What a nanobody needs to hold on to ArdR

The target is the antirestriction protein ArdR, from bacteria.

Target sequence, numbered from 1 along the chain: MTNAERASKWRSDNGYAGRGGVIVIFGGEVNGWVNELREPNHWRPGCIAVDESGREWQTRGGNAADGAVYWEPVKMAA

Starting nanobody, numbered the same way: QVQLQESGGGSVQAGGSLKLSCAASGRTISFFAIGWFRQAPGQDREFVATIYPIGVTKYADSVKGRFTISRDNAKNTGYLQMNSLKPEDTAVYYCAAVEDGSYSDLDEYDYWGQGTQVTVSS

Backbone model:
Amino acid sequence: MTNAERASKWRSDNGYAGRGGVIVIFGGEVNGWVNELREPNHWRPGCIAVDESGREWQTRGGNAADGAVYWEPVKMAA
Amino acid sequence: QVQLQESGGGSVQAGGSLKLSCAASGRTISFFAIGWFRQAPGQDREFVATIYPIGVTKYADSVKGRFTISRDNAKNTGYLQMNSLKPEDTAVYYCAAVEDGSYSDLDEYDYWGQGTQVTVSS
Repeated sequence: MTNAERASKWRSDNGYAGRGGVIVIFGGEVNGWVNELREPNHWRPGCIAVDESGREWQTRGGNAADGAVYWEPVKMAA
Repeated sequence: QVQLQESGGGSVQAGGSLKLSCAASGRTISFFAIGWFRQAPGQDREFVATIYPIGVTKYADSVKGRFTISRDNAKNTGYLQMNSLKPEDTAVYYCAAVEDGSYSDLDEYDYWGQGTQVTVSS
């Protein structure tokens, strides 16, 4: 199951379809939703954010205790 | 709807410890930020600590090294371990939760508990 498929299924199961924002995945599990991509230091490095169009970002920098430093684009849909 | 209920408050001598709990009901809050705030008489409510869904934590400078926020998502509960308590920690402590909270912005939290009193005597 791709990250986009996992995020879409989670949105459907939890009533978040059409709400925009991003789904945050870590270790192959959904860990949250945020209304827009922001504040990387709320998340540890290695989280994947997925929007409804299938674009993906990854948290980079920092550490698990303090959170990450930035969101790096890693998969941009057309 | 989410309901939050604090417990674990009380009176303690300076240097002592207390552990507060924040039990949520109505919905799972495993995807929410959980925050602790406090308000002493005659003061504005102030930020104490926040924990995000995957365990990233933030603290007010006044409590760093003494307080530890944690959560147990299986129990739908947040915790605040308070060590090395000082008289100035005396306040009503509030639990709060939101789907996406800021570090310290009171206006970002949607759900609040009723508060639990912590009193630290010298």

The structures and the verdicts on binding below are all computed, and no experiment backs them.

What happens when K58, a long, positively charged residue in CDR2, becomes the rigid, compact proline of K58P? The swap is predicted to be damaging, so the starting design stays as the incumbent. There, the K58 side chain hydrogen-bonds to the backbone of target residue D66 and rests against target N41. The variant has no reliably modelled placement, so its contacts cannot be compared. One likely factor is that proline's side chain cannot form a hydrogen bond.

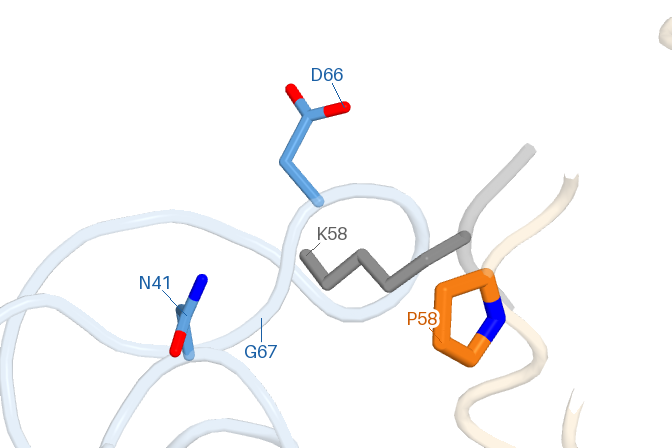
Close-up of K58P, with the old side chain in gray, the new one in orange and target residues N41, D66 and G67 in blue. Only one of the repeated predictions is pictured each time, with dashes for its possible hydrogen bonds; the text follows the consensus of the predictions, so the two can differ.

Can G101, a CDR3 residue with no side chain to speak of, take on the greasy bulk of leucine in G101L? The swap is predicted to be tolerated, with no real change, and the incumbent is kept. Glycine only grazes target H42. Leucine lies against target W43, while its backbone hydrogen-bonds to H42 and to the backbone of W33. Elsewhere, binder I54 reaches F26, and binder D100 gives up its salt bridge with target R38 for hydrogen bonds to N35. The lost salt bridge may offset the new contacts.

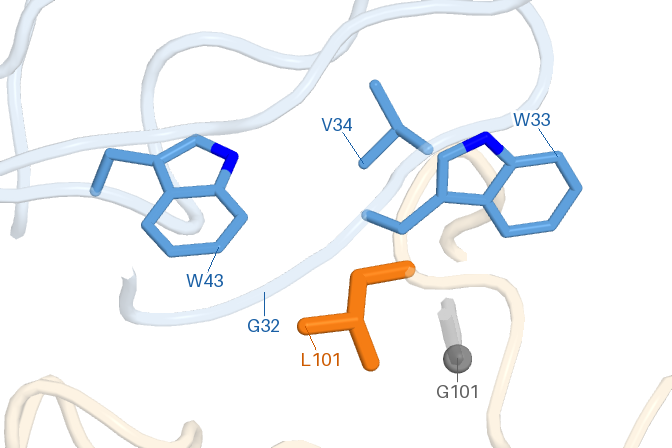
Close-up of G101L, with the old binder laid onto the new pose and target residues G32, W33, V34 and W43 shown.

Does it matter if E108, an acidic residue late in CDR3, is shortened by one carbon in E108D? This variant is predicted to be tolerated, about level with the incumbent, which remains in place. Glutamate makes only marginal contact with target R38, and aspartate makes no lasting contact with the target at all. The negative charge is unchanged and there was little contact to lose, which probably explains the flat result.

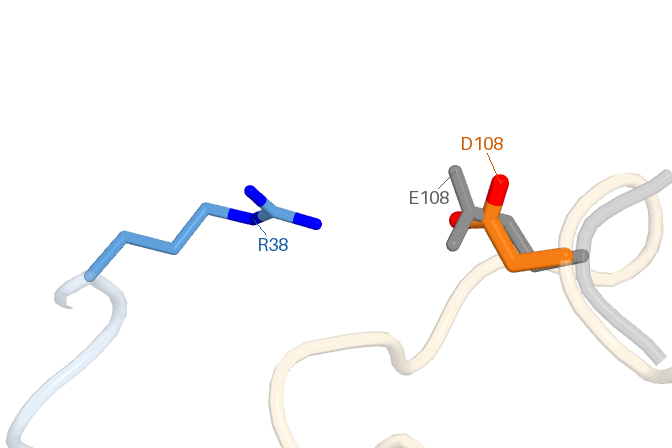
Close-up of E108D beside target residue R38.

What if two CDR2 residues change together, with Y52 becoming the larger tryptophan and V56 the small, polar serine, as Y52W + V56S? The pair is predicted to be damaging, and the incumbent holds its place. In it, Y52 hydrogen-bonds to target H42 and stacks on it, while V56 nestles among H42, W43, R44 and G67. Neither new side chain has a placement that can be trusted. Serine is more polar than valine and tryptophan lacks tyrosine's hydroxyl, but this variant cannot show which swap does the harm.

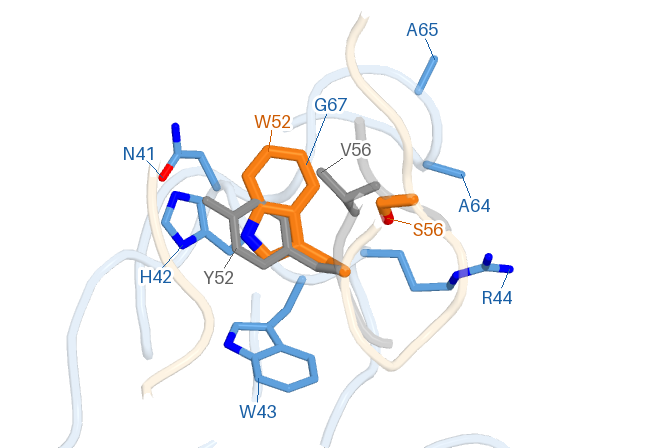
Close-up of Y52W and V56S, with target residues N41, H42, W43, R44, A64, A65 and G67 shown.

How does the design respond when I54 in CDR2 and L106 in CDR3 change together, as I54L + L106F, with both positions staying nonpolar? The pair is predicted to be strongly advantageous, and the variant becomes the new incumbent. L54 keeps the contacts that I54 had with target N31, W43 and R44 and adds F26, though a backbone hydrogen bond to R44 disappears. Residue 106 has no steady contact with the target before or after. Around them, F31 now touches V30, V56 touches D66, and T57 pairs with A65, backbone to backbone. The extra nonpolar contact at F26 may help, but the credit cannot be divided between the two swaps.

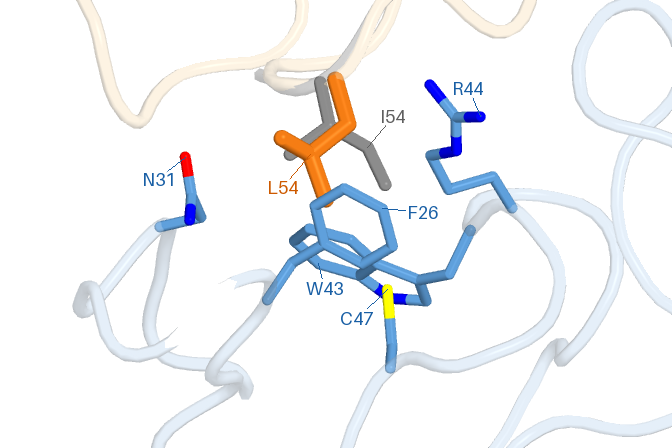
Close-up of I54L, with target residues F26, N31, W43, R44 and C47 shown.

Would V56 in CDR2 do better as a longer, still nonpolar side chain, as in V56M? The swap is predicted to be severely damaging, and the incumbent carries on unchanged. Its V56 sits among target residues H42, W43, R44, D66 and G67. Methionine cannot be placed with confidence, so no new contacts can be read. As both residues are nonpolar, the extra length is the more likely problem.

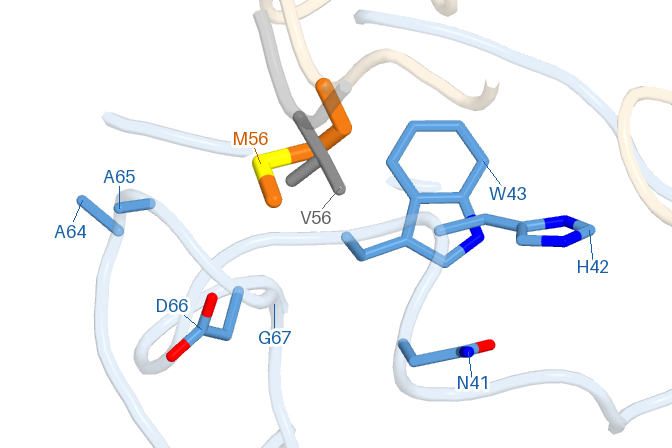
Close-up of V56M, with target residues N41, H42, W43, A64, A65, D66 and G67 shown.

Is the positive charge of R27, in CDR1, worth keeping, or will the neutral glutamine of R27Q serve as well? The variant is predicted to be tolerated, roughly equal to the incumbent, which is retained. Arginine comes only lightly into contact with target Y16, and glutamine settles on nothing in the target. With so slight a contact at stake, a small effect is unsurprising.

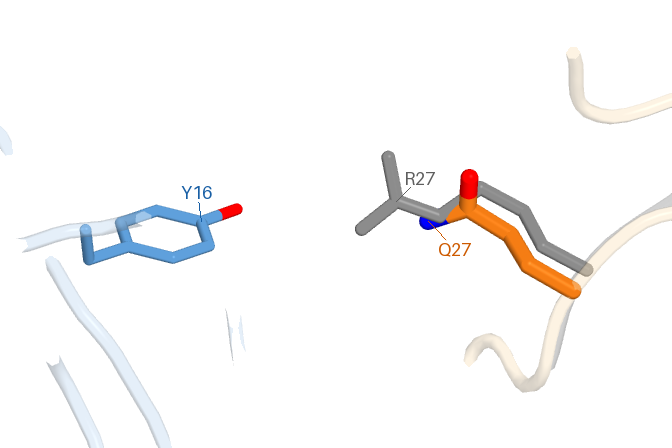
Close-up of R27Q beside target residue Y16.

What follows if V56 in CDR2 becomes a long, charged arginine while F106 in CDR3 becomes the smaller isoleucine, as V56R + F106I? Together the swaps are predicted to be severely damaging, and the incumbent survives. It has V56 in contact with target H42, W43, R44, D66 and G67, while F106 touches nothing steadily. Neither replacement has a dependable position in the model. Arginine is far larger than valine, which could be the trouble, but this variant alone does not separate the two changes.

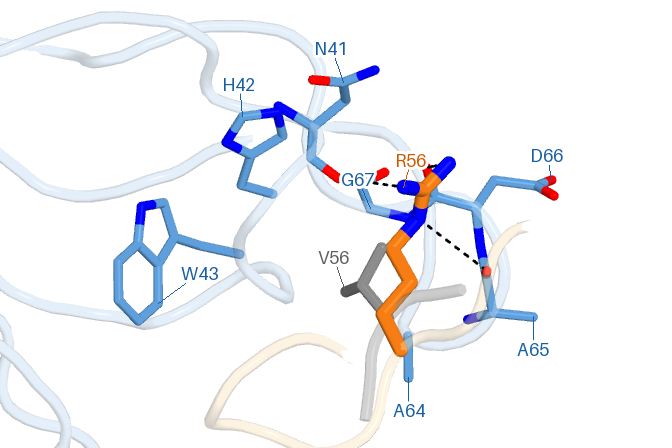
Close-up of V56R, with target residues N41, H42, W43, A64, A65, D66 and G67 shown.

Should E99, an acidic residue in CDR3, give up its charge for the flexible, nonpolar side chain of E99M? The swap is predicted to be advantageous, and the variant takes over as the incumbent. E99 hydrogen-bonds to target Y16 and lies against it. M99 loses the hydrogen bond but keeps the contact with Y16 and adds W33, while V56 lets go of R44. A nonpolar side chain probably suits these two aromatic neighbors better than a charged one.

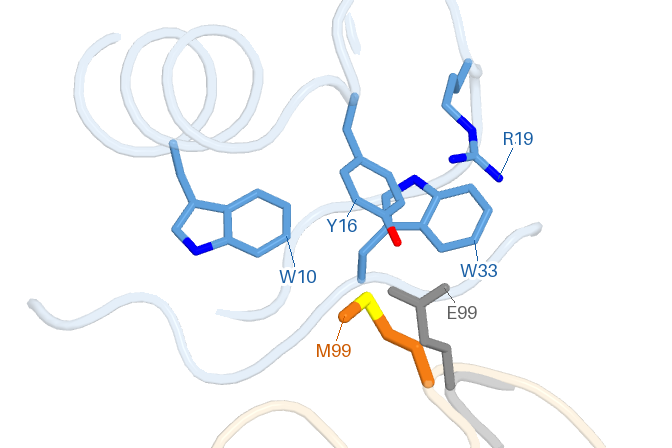
Close-up of E99M, with target residues W10, Y16, R19 and W33 shown.

Can V56 accept arginine when nothing else changes, as V56R on the incumbent that now carries M99? The lone swap is predicted to be severely damaging, so the incumbent is not replaced. V56 here touches target H42, W43, D66 and G67, whereas R56 has no position the model can vouch for. Size again looks like the simplest explanation, perhaps with charge adding to it. The result also shows that arginine at 56 does heavy predicted harm without any change at 106.

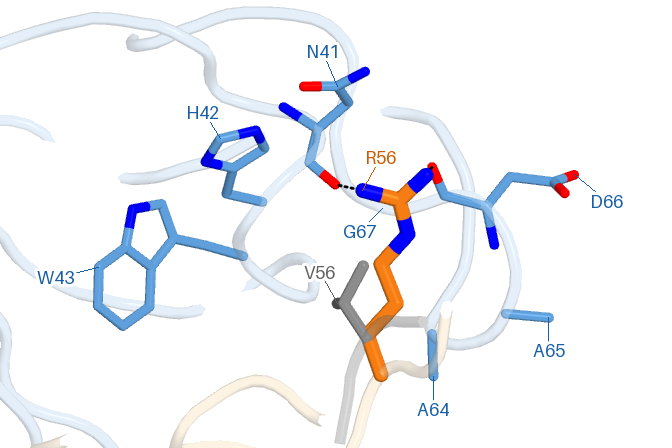
Close-up of V56R as a single swap, with target residues N41, H42, W43, A64, A65, D66 and G67 shown.

Could F31, an aromatic residue in CDR1, be exchanged for a ring that can also form hydrogen bonds, as in F31H? The swap is predicted to be damaging, and the incumbent stands. F31 rests on target W10, V30, N31 and G32. H31 still touches W10, N31 and G32, and its side chain gains hydrogen bonds to W10 and to the backbone of V30. Those additions do not rescue the variant, perhaps because histidine is more polar than phenylalanine and less at home on a largely nonpolar patch.

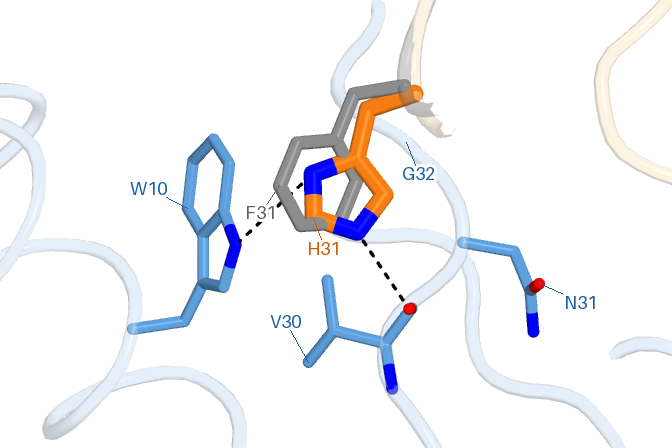
Close-up of F31H, with target residues W10, V30, N31 and G32 shown.

What do two neighboring CDR2 swaps do together, one turning P53 into small, polar serine and the other giving G55 a large aromatic ring, as P53S + G55F? The pair is predicted to be damaging, and the incumbent is left as it was. P53 lies against target W43. S53 loses that contact, and its side chain hydrogen-bonds to the backbone of N31 instead. G55 merely brushes A64, and F55 finds no lasting partner. Binder F31 also loses V30 and G32. The lost nonpolar contact with W43 may contribute, but the two swaps remain entangled.

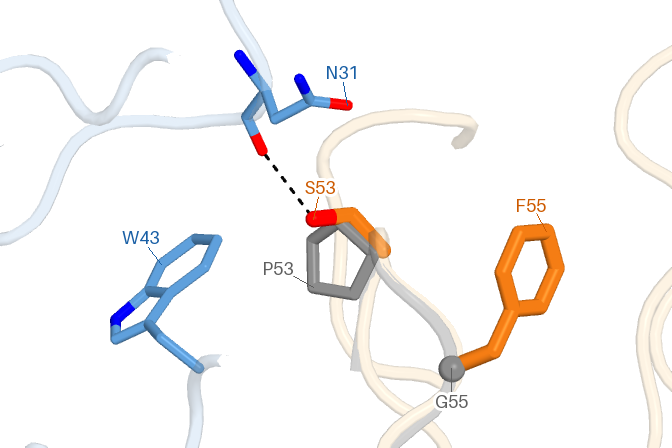
Close-up of P53S and G55F, with target residues N31 and W43 shown.

How much does the nonpolar side chain at position 54 in CDR2 matter, if L54S replaces it with a small, polar one? The swap is predicted to be damaging, and the incumbent keeps L54. Leucine touches target F26, N31, W43 and R44. Serine keeps only W43 and R44, though its side chain gains hydrogen bonds to R44 and to the backbone of H42. Nearby, P53 picks up N31 and V56 picks up R44. The loss of nonpolar surface, including all contact with F26, probably outweighs these gains.

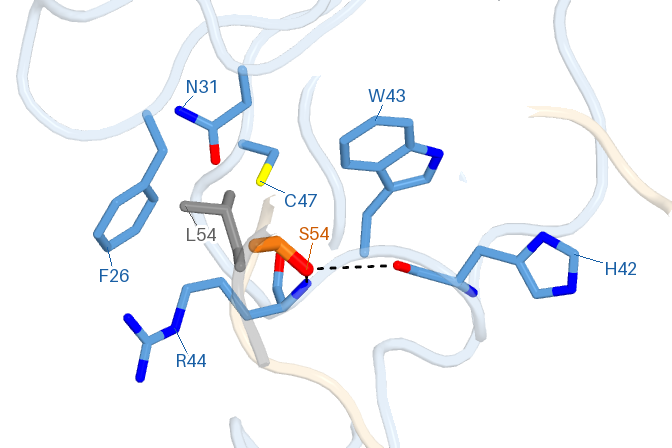
Close-up of L54S, with target residues F26, N31, H42, W43, R44 and C47 shown.

Will a shorter, uncharged side chain that can still form hydrogen bonds do the work of K58 in CDR2, as in K58N? It is predicted to be damaging, and the incumbent is unchanged. The K58 side chain hydrogen-bonds to the backbone of target N41 and D66 and lies along N41. N58 makes no steady contact with the target. In CDR3, D100 gains a hydrogen bond to N35 but loses V34. Asparagine is probably too short to reach lysine's partners.

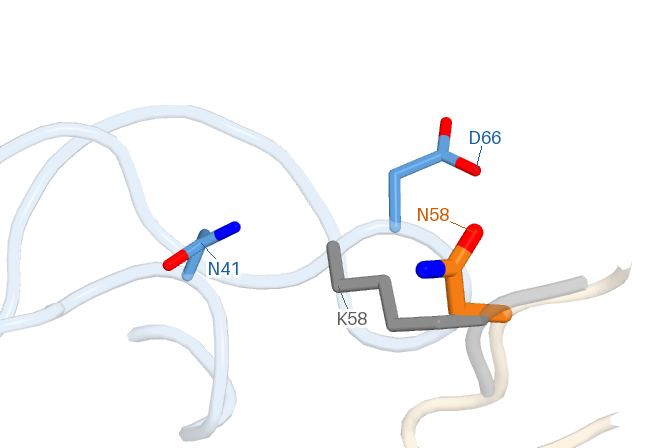
Close-up of K58N, with target residues N41 and D66 shown.

What does a modest polar side chain do at G101 in CDR3, as in G101N? The swap is predicted to be advantageous, and the variant becomes the incumbent. G101 only skims target R38 and H42. N101 lies against W43, its backbone hydrogen-bonds to H42, and nearby Y103 comes to rest on R38. The added contact with W43 may help. Even so, G101L made similar contacts at this position on an earlier incumbent and was merely tolerated, so contacts alone do not fully explain the gain.

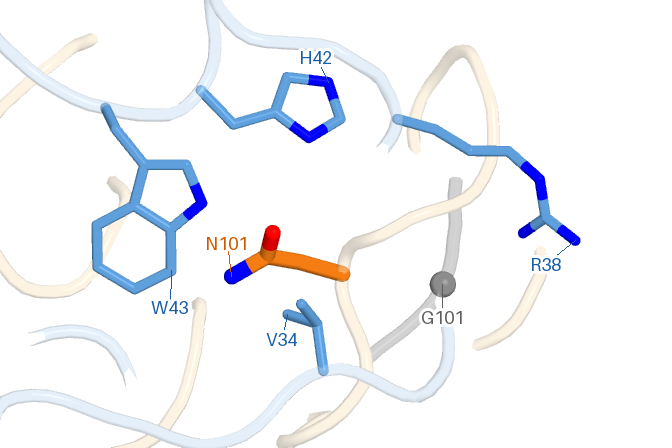
Close-up of G101N, with target residues V34, R38, H42 and W43 shown.

Can Y52 in CDR2 shrink to a smaller aromatic ring, as in Y52H? The swap is predicted to be severely damaging, and the incumbent remains. Y52 both hydrogen-bonds to target H42 and stacks on it, while H52 keeps only the stacking. Farther off, T57 loses its backbone pairing with A65 and Y103 loses R38, though D100 gains a hydrogen bond to N35. The missing hydrogen bond to H42, which came with tyrosine's hydroxyl, is a plausible cause.

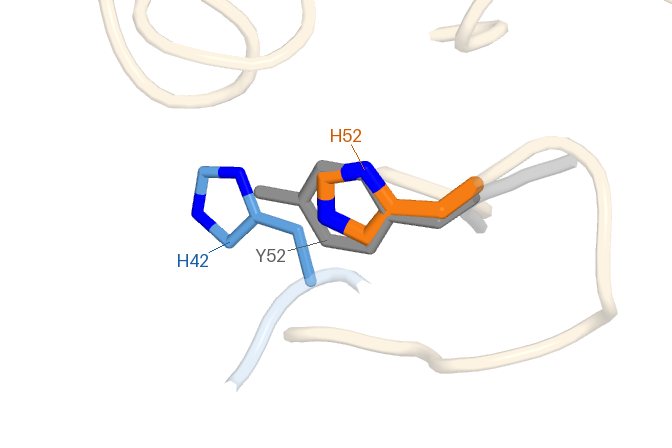
Close-up of Y52H beside target residue H42.

Is the hydroxyl of S102 in CDR3 needed, or can nonpolar valine stand in for it, as in S102V? The variant is predicted to be severely damaging, and the incumbent is kept. S102 hydrogen-bonds to target R38 and touches V34. V102 lies against R38 but loses both the hydrogen bond and V34. Valine's side chain cannot form hydrogen bonds, which probably makes it a poor partner for a charged arginine.

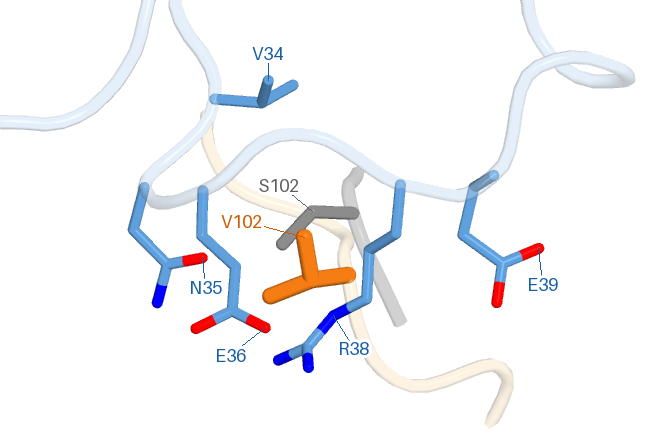
Close-up of S102V, with target residues V34, N35, E36, R38 and E39 shown.

If a side chain at position 101 in CDR3 can reach target W43, would a much larger aromatic one do more, as in N101W? It is predicted to be severely damaging, and the incumbent keeps N101. Asparagine lies against W43 and its backbone hydrogen-bonds to H42. Tryptophan loses both and makes only glancing contact with W33, V34 and N35. M99 also loses W33, and D100 loses V34 and its hydrogen bond to the backbone of N35, while V56 gains R44. Tryptophan's bulk probably disturbs this stretch of the loop.

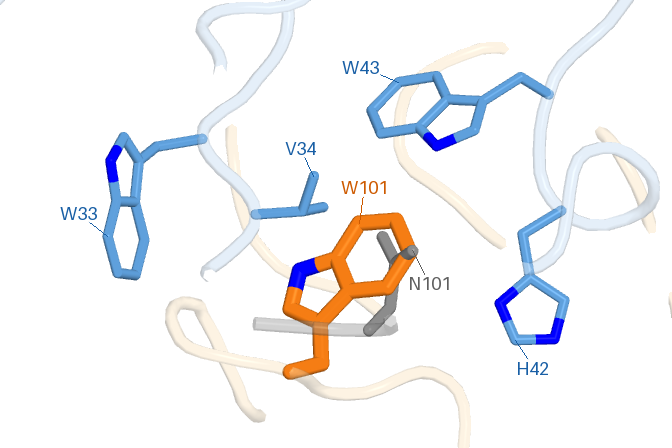
Close-up of N101W, with target residues W33, V34, H42 and W43 shown.

Which design comes out on top? It is the incumbent that carries I54L, E99M, G101N and L106F, and its predicted binding is far better than that of the starting nanobody.

Best design: QVQLQESGGGSVQAGGSLKLSCAASGRTISFFAIGWFRQAPGQDREFVATIYPLGVTKYADSVKGRFTISRDNAKNTGYLQMNSLKPEDTAVYYCAAVMDNSYSDFDEYDYWGQGTQVTVSS

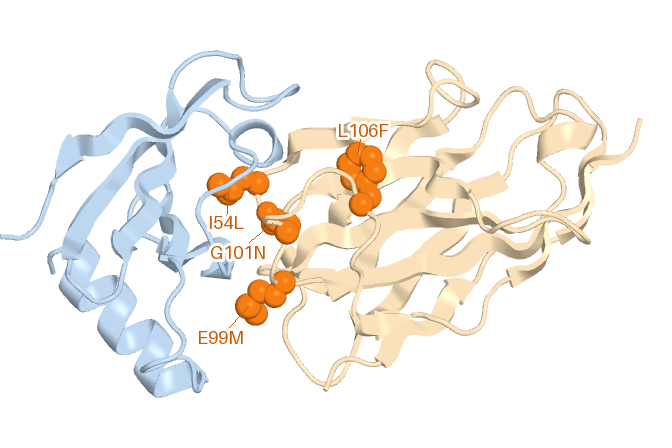
The whole final complex, with the target in pale blue, the binder in pale orange and the side chains that differ from the start shown as orange spheres.

So what does this target want from a binder? The predictions favor nonpolar side chains over its aromatic and greasy surface. At position 31, phenylalanine beats histidine on the patch around W10 and V30. At 54, leucine beats serine beside F26 and W43, although its advantage over isoleucine was seen only together with L106F. At 99, methionine beats glutamate against Y16 and W33.

Where does polarity pay? The predictions favor it at a few exact spots. Tyrosine at 52 bonds to H42, lysine at 58 reaches the backbone of N41 and D66, and serine at 102 bonds to R38. Every replacement tried at these three positions is predicted to do harm, though tryptophan at 52 was tried only alongside V56S.

Where is size the limit? Position 56 favors compact, nonpolar valine: methionine and arginine are both predicted to be severely damaging, and serine fails in a pair. Position 101 favors asparagine, tolerates leucine on the starting design and rejects tryptophan.

Where is there freedom, and where doubt? R27Q and E108D change little, so those positions appear forgiving. The separate effects of P53S, G55F and the changes at 106 remain unresolved. The things to avoid, then, are bulk at 56, tryptophan at 101, polar replacements at 31 and 54, and the loss of the hydrogen-bonding side chains at 52, 58 and 102.